# Mutations in a nanobody modelled against a Lachnospiraceae DUF3006 protein

Target, a DUF3006 domain-containing protein from Lachnospiraceae (possibly one domain of it): MNIAEGTMAVIDRIEDGIVTVELEDETIVHWKKEEMPEGIKEGYVLCYQKGQWVIDMAAYEKRKREIEEMLFDFFD

Starting binder, a 120-residue nanobody: QVQLQESGGGSVQAGGSLRLSCVASGSILRIVTMDWYRQAPGKQRELVAGIFSSGIEVYGDFVKGRFTISRDNAKNTVYLQMDSLKPEDTAVYYCAAIKLLPAGRRLDYWGHGTQVTVSS

Modelled complex:
Amino acid sequence: MNIAEGTMAVIDRIEDGIVTVELEDETIVHWKKEEMPEGIKEGYVLCYQKGQWVIDMAAYEKRKREIEEMLFDFFD
Amino acid sequence: QVQLQESGGGSVQAGGSLRLSCVASGSILRIVTMDWYRQAPGKQRELVAGIFSSGIEVYGDFVKGRFTISRDNAKNTVYLQMDSLKPEDTAVYYCAAIKLLPAGRRLDYWGHGTQVTVSS
Repeated sequence: MNIAEGTMAVIDRIEDGIVTVELEDETIVHWKKEEMPEGIKEGYVLCYQKGQWVIDMAAYEKRKREIEEMLFDFFD
Repeated sequence: QVQLQESGGGSVQAGGSLRLSCVASGSILRIVTMDWYRQAPGKQRELVAGIFSSGIEVYGDFVKGRFTISRDNAKNTVYLQMDSLKPEDTAVYYCAAIKLLPAGRRLDYWGHGTQVTVSS
């Protein structure tokens, strides 16, 4: 698979040494955990830079805020 | 892509109960909320209930404790238990799912709907 520079993914699951991620086009990809950066957790956002996945904490925090805002909109 | 399939609709007398089900399949990993909406002829579609991935439940004002939303994560299924049904609850009920992609793009998916008819 050819992953373009700047591609974003979200981690859905880390299980049995396999990391399951979802890409922007809804593609599900499985990667070996040793190919991933240290400290990954389910729900983290990754960005593909220079042949490697890198944790994007700013995008993770933004995504969390977006979900919270959707909830607040429901509670009006 | 996400596919949503509703079931459990039908006809019932006022005061009765129905349980709706919605099964999600496909690329479901990043679904944030699954909701029930309804639409009666000539009326706007309105939120009935929603359940967030966190487990938080929301209800439309007209529900007044009569309906309960729930989720079975193992089956990727959301239920709507509808009690004390009234003729004004007659509508097509739709399952909807909201998905957030990594960059924050929102995608909304809809089922085909299931008819609920409540007679006097």

The target site combines a strand region, bearing V10 and the acidic D12, E22, E24 and E26, with a helical surface running from charged K62, R63 and E66 to hydrophobic I67, M70, L71 and F74, followed by F75. The binder's CDR1 and CDR3 span both regions, while CDR2 covers the hydrophobic end.

All structures and binding outcomes here are computed, and none is measured. Each variant mutates the best design so far, initially the starting binder. Numbering is sequential along each chain rather than by an antibody scheme.

## V32->S/P102->G

Binder V32 in CDR1 rests on target I67 and M70, and P102 in CDR3 on target M8, A9, V10, L23 and E24. In this variant, the predicted interaction is greatly weakened. No reliable pose emerges. Lost nonpolar surface and a looser CDR3 may both contribute.

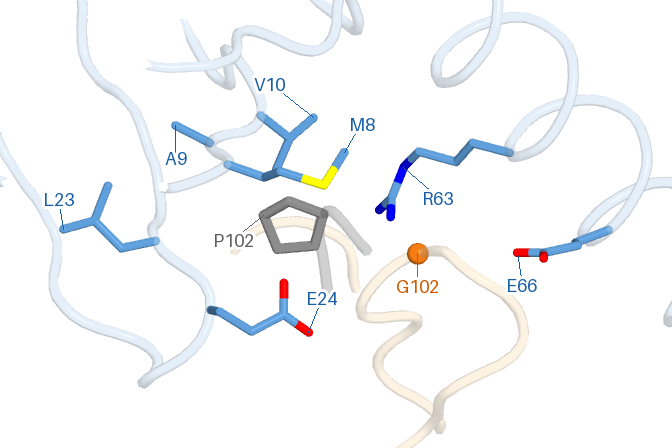
P102->G overlaid on the earlier pose near target M8, V10 and E24, with the old side chain gray, the new orange and target residues blue. Each close-up shows one of several predicted models, with close polar atoms joined by dashes; the description keeps to bonds found in a majority of the models.

## E57->D

Binder E57 in CDR2 has no lasting target contact. The prediction for aspartate is much weaker binding. The complex cannot be modelled with confidence, and the contacts do not explain why.

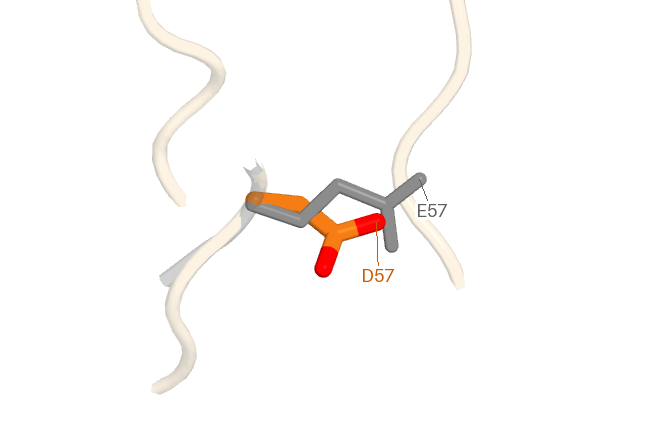
E57->D overlaid on the earlier pose, with no target residue close enough to draw.

## Y109->R

Binder Y109 in CDR3 hydrogen-bonds to target E26. The variant's predicted affinity is far lower than that of the best design so far. Its placement is uncertain. Arginine could in principle pair with glutamate, so tyrosine's shape may matter more than added charge.

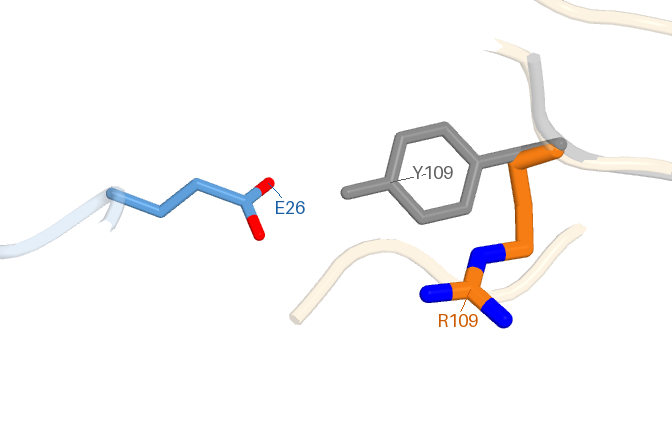
Y109->R overlaid on the earlier pose beside target E26.

## I98->V

Binder I98 in CDR3 lies against target M70. The computed outcome is a large loss of binding. No dependable pose is found, but the single carbon removed may be needed to meet the methionine or support the loop.

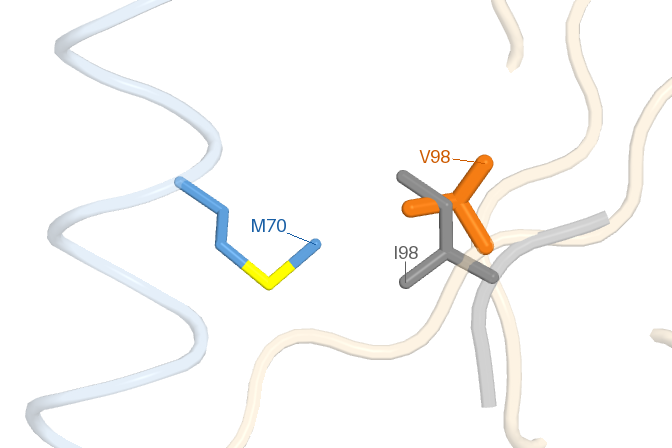
I98->V overlaid on the earlier pose beside target M70.

## R30->E/T33->L

In CDR1, binder R30 contacts target V10 and E22 and forms a salt bridge with D12, but sits near the positive R63. Binder T33 grazes target M70. The predicted verdict is improved binding, and both mutations are carried forward.

Binder E30 keeps the V10 and E22 contacts and pairs with target R63, although it lies near the negative D12. Binder L33 reaches target F74. The new charge pairing, the added hydrophobic contact or both could account for the gain.

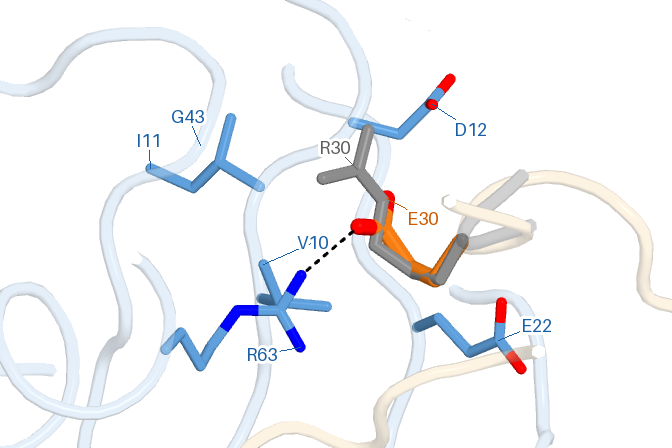
R30->E among target V10, D12, E22 and R63.

## V32->I

Binder V32 touches target I67 and M70. In the isoleucine variant, the modelled interaction is essentially preserved, and valine stays. I32 meets the same partners, while binder L100 gains contact with target E66. The extra carbon appears tolerated without clear benefit.

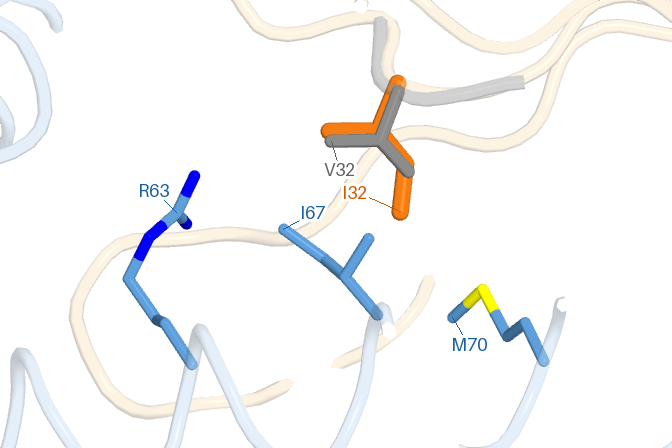
V32->I beside target R63, I67 and M70.

## P102->F

Binder P102 sits against target M8, A9, V10, L23 and E24. The prediction for phenylalanine is sharply weakened binding. The ring gains target V45 but loses L23, and binder A103 loses its contact with target M8 and its backbone hydrogen bond to E24. Proline's compact, rigid ring probably seats this turn better.

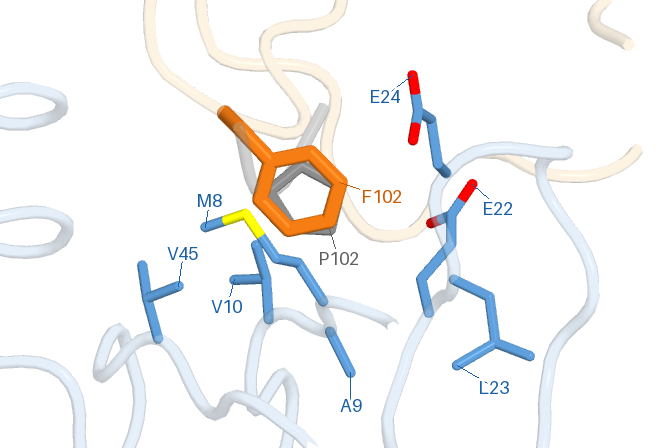
P102->F among target M8, V10, L23, E24 and V45.

## L100->F/A103->S

In CDR3, binder L100 covers target I67 and M70, and binder A103 touches target M8. They make backbone hydrogen bonds to target R63 and E24, respectively. The variant's expected affinity is higher, and it becomes the best design so far.

Binder F100 keeps leucine's contacts and also lies along target R63 and E66. Binder S103 adds a second hydrogen bond to target E24 and a backbone bond to K62. Broader packing, extra polar bonds or both seem to outweigh contacts lost from binder V32 to target I67 and from binder I56 to target L71.

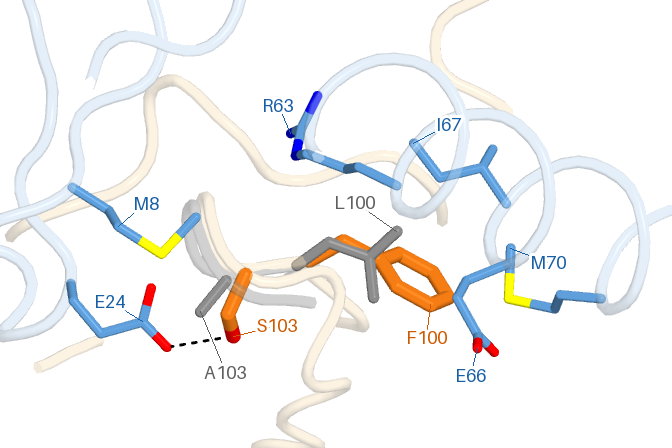
L100->F/A103->S with target M8, E24, R63, E66, I67 and M70.

## G104->K

Binder G104 in CDR3 skims target K62, R63 and E66. The modelled outcome is a large loss of binding. Lysine finds no stable partner, binder L101 loses its backbone bond to target R63, and binder P102 trades target L23 and E24 for V45. A long, positive side chain near two basic residues plausibly displaces the loop.

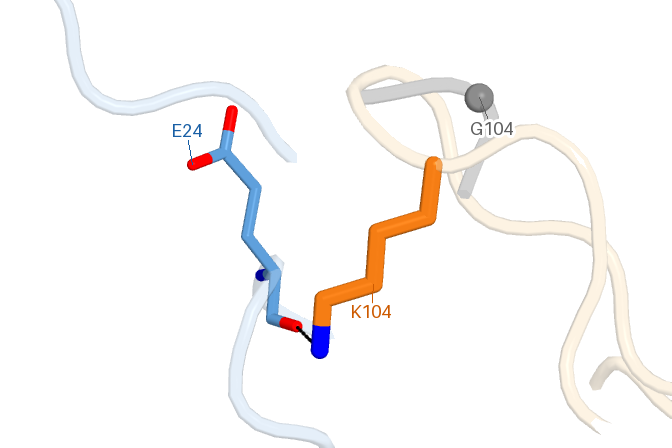
G104->K near target E24, with the old binder overlaid on the new pose.

## F52->Y/F100->I

Binder F52 in CDR2 covers target M70, L71 and F74, while binder F100 spans target R63, E66, I67 and M70. The computed verdict is much worse binding. Without a trustworthy pose, a hydroxyl in the hydrophobic patch and the ring lost at position 100 both remain possible causes.

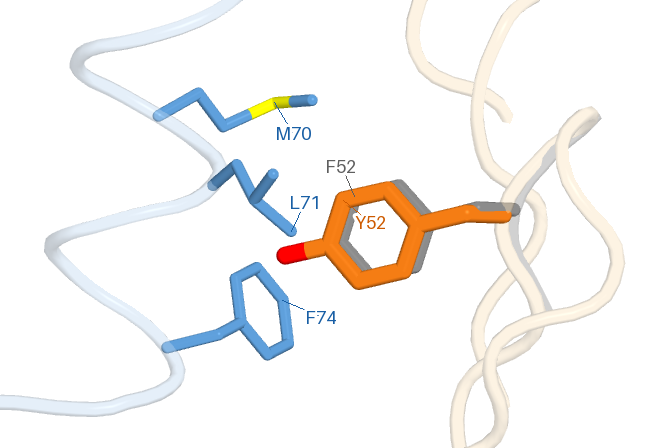
F52->Y overlaid on the earlier pose near target M70, L71 and F74.

## E30->K/G104->D

Binder E30 pairs with target R63, and binder G104 lies at the edge of target K62, R63 and E66. In this variant, the predicted interaction is greatly weakened. Binder K30 lacks the salt bridge, and D104 meets target K62 but also the like-charged E66. Binder F100 and S103 lose contacts too. Either charge change could be responsible.

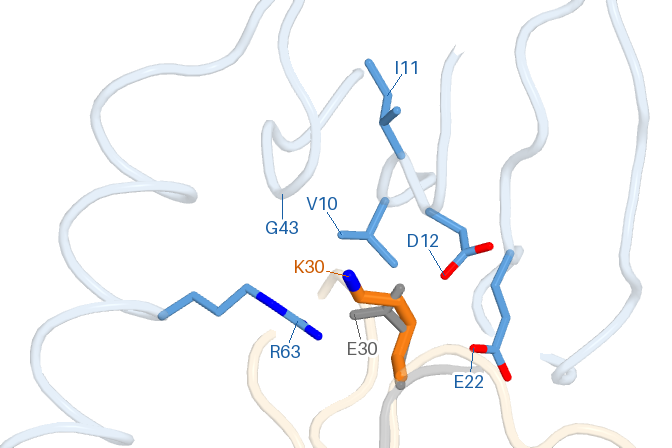
E30->K among target V10, D12, E22 and R63.

## S27->G/L33->W

In CDR1, binder S27 hydrogen-bonds to target E26, and binder L33 contacts target M70 and F74. The prediction is weaker binding than for the best design so far. Glycine gives up the hydrogen bond and tryptophan retains only F74, so each may carry a cost.

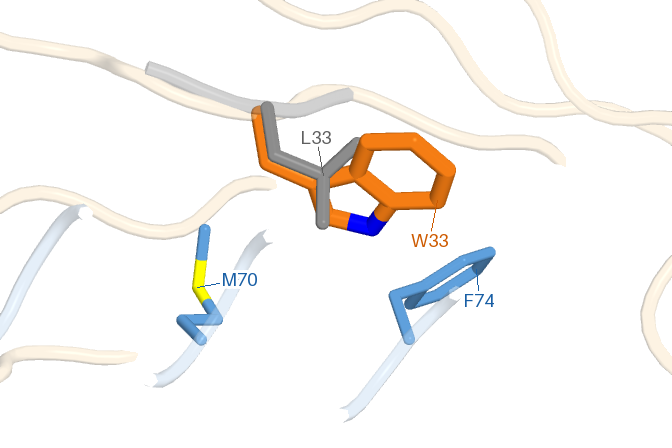
L33->W beside target M70 and F74.

## S27->H/F52->W

Binder S27 bonds to target E26, and binder F52 rests on target M70, L71 and F74. The variant's computed affinity is lower. Histidine bonds to the backbone of E26, tryptophan keeps phenylalanine's partners, and binder K99 stops packing against target E26. A poorer fit at either position is plausible.

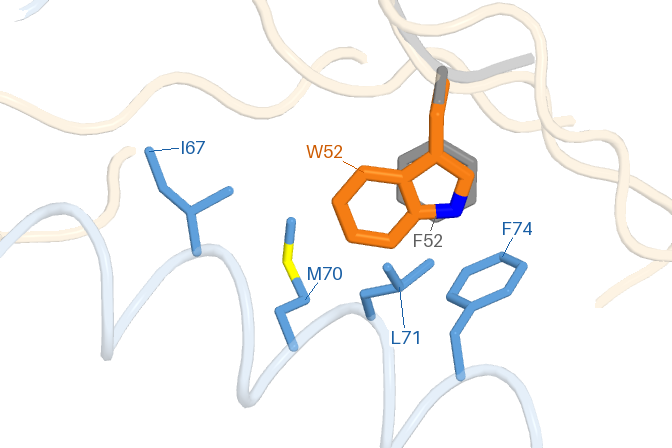
F52->W against target I67, M70, L71 and F74.

## F52->Y/I98->M

Binder F52 and I98 both meet target M70, with F52 also reaching target L71 and F74. The predicted outcome is a large loss of binding. No convincing pose results. Both variants containing Y52 behave this way, which casts suspicion on its hydroxyl, but neither tests it alone.

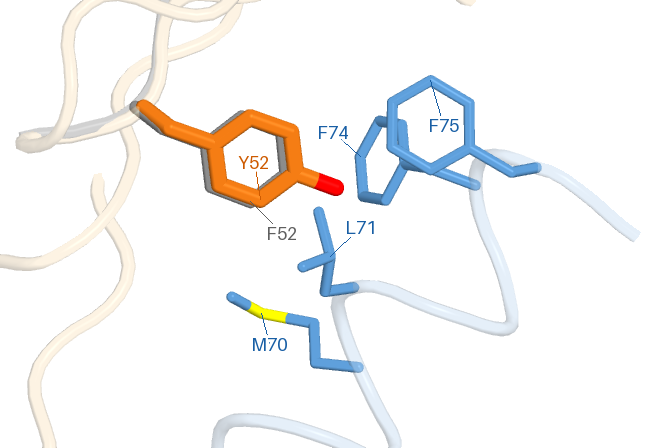
F52->Y overlaid on the earlier pose near target M70, L71, F74 and F75.

## I56->Y/R105->P

Binder I56 in CDR2 and R105 in CDR3 only brush target F75 and E24, respectively. The modelled verdict is much worse binding. Tyrosine settles against target L71 and F75, but binder K99 and L107 lose packing with target E26, and binder S103 loses its bond to target K62. These CDR3 losses suggest, without proving, that proline distorts the loop.

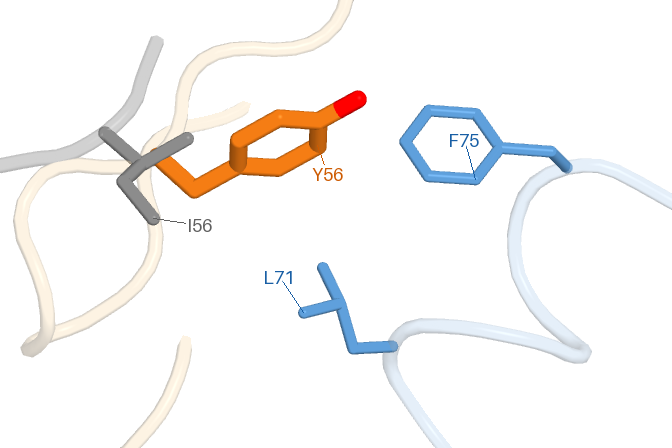
I56->Y beside target L71 and F75.

## S103->G/L107->Y

In CDR3, binder S103 touches target M8 and bonds to E24 and K62, while binder L107 leans on target E26. In this variant, the predicted interaction is weakened. Tyrosine adds a bond to the backbone of target E24, but glycine loses serine's bonds, and binder S27, L29 and E30 each lose a contact. Gains at binder V32 and L101 apparently do not compensate.

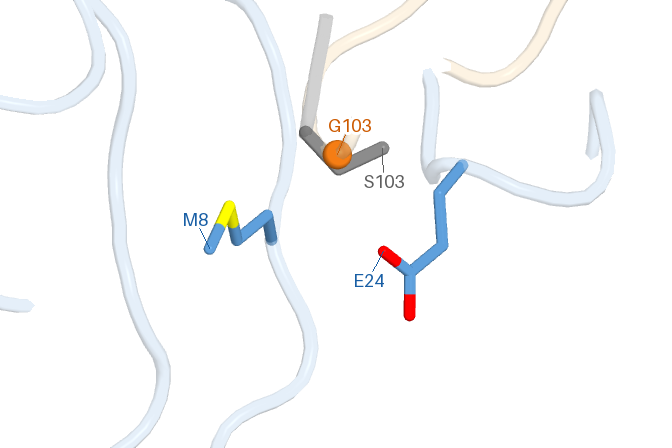
S103->G beside target M8 and E24.

## G104->A

Binder G104 makes only marginal contact with target K62, R63 and E66. The prediction for alanine is improved binding, and the mutation is kept. Alanine fits against target K62 and R63, and binder I56 regains target L71, although binder S103 loses its bond to target K62. A methyl group probably fills a space that suits the larger, charged lysine and aspartate poorly.

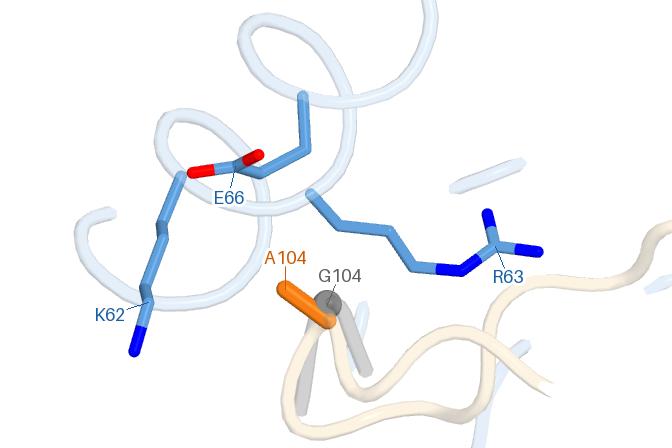
G104->A beside target K62, R63 and E66.

## R106->L

Binder R106 in CDR3 scarcely reaches target M70. The variant's expected affinity is lower than that of the best design so far. Leucine's contact is equally faint. Binder L29, E30 and I56 lose contacts while V32 and D35 gain them, so the effect may be indirect.

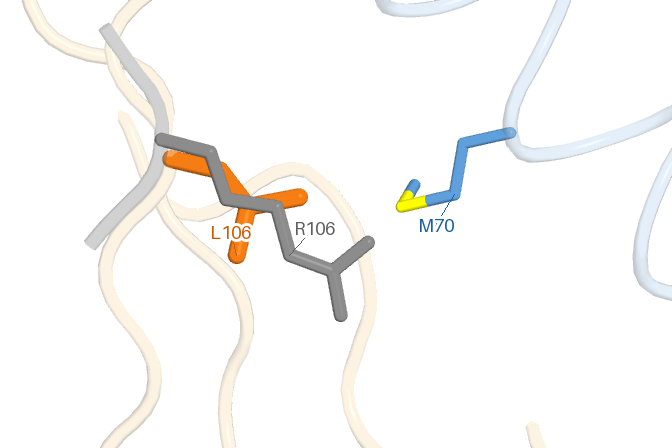
R106->L near target M70.

## The design carrying R30->E/T33->L/L100->F/A103->S/G104->A

The best design overall has a confidently modelled interface and is predicted to bind far better than the starting nanobody.

Final sequence: QVQLQESGGGSVQAGGSLRLSCVASGSILEIVLMDWYRQAPGKQRELVAGIFSSGIEVYGDFVKGRFTISRDNAKNTVYLQMDSLKPEDTAVYYCAAIKFLPSARRLDYWGHGTQVTVSS

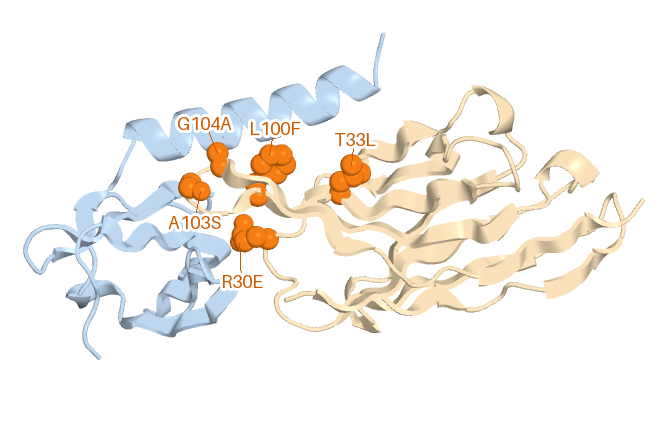
The final complex, with the target pale blue, the binder pale orange and side chains that differ from the start as orange spheres.

## What the target wants from a binder

The predictions favor hydrophobic cover over target I67, M70, L71, F74 and F75, supplied by binder L33, L47, F52, I56, V58, I98 and F100. Binder position 32 accepts valine or isoleucine. The acidic region suits hydrogen-bond donors and a positive partner: binder S27 and Y109 at target E26, binder S103 at target E24, and binder K99 at target E22 and E26. Beside target R63, the favored design has glutamate at binder position 30 and a small, neutral alanine at 104, with P102 seated on the strands. Of the retained mutations, only G104->A shows its benefit alone.

The predictions disfavor shortening binder I98 or E57, replacing P102, placing arginine at 109 or leucine at 106, and adding charge at 104. Paired mutations also argue, less directly, against larger rings at 33 and 52, lysine at 30, glycine at 27 or 103, and proline at 105.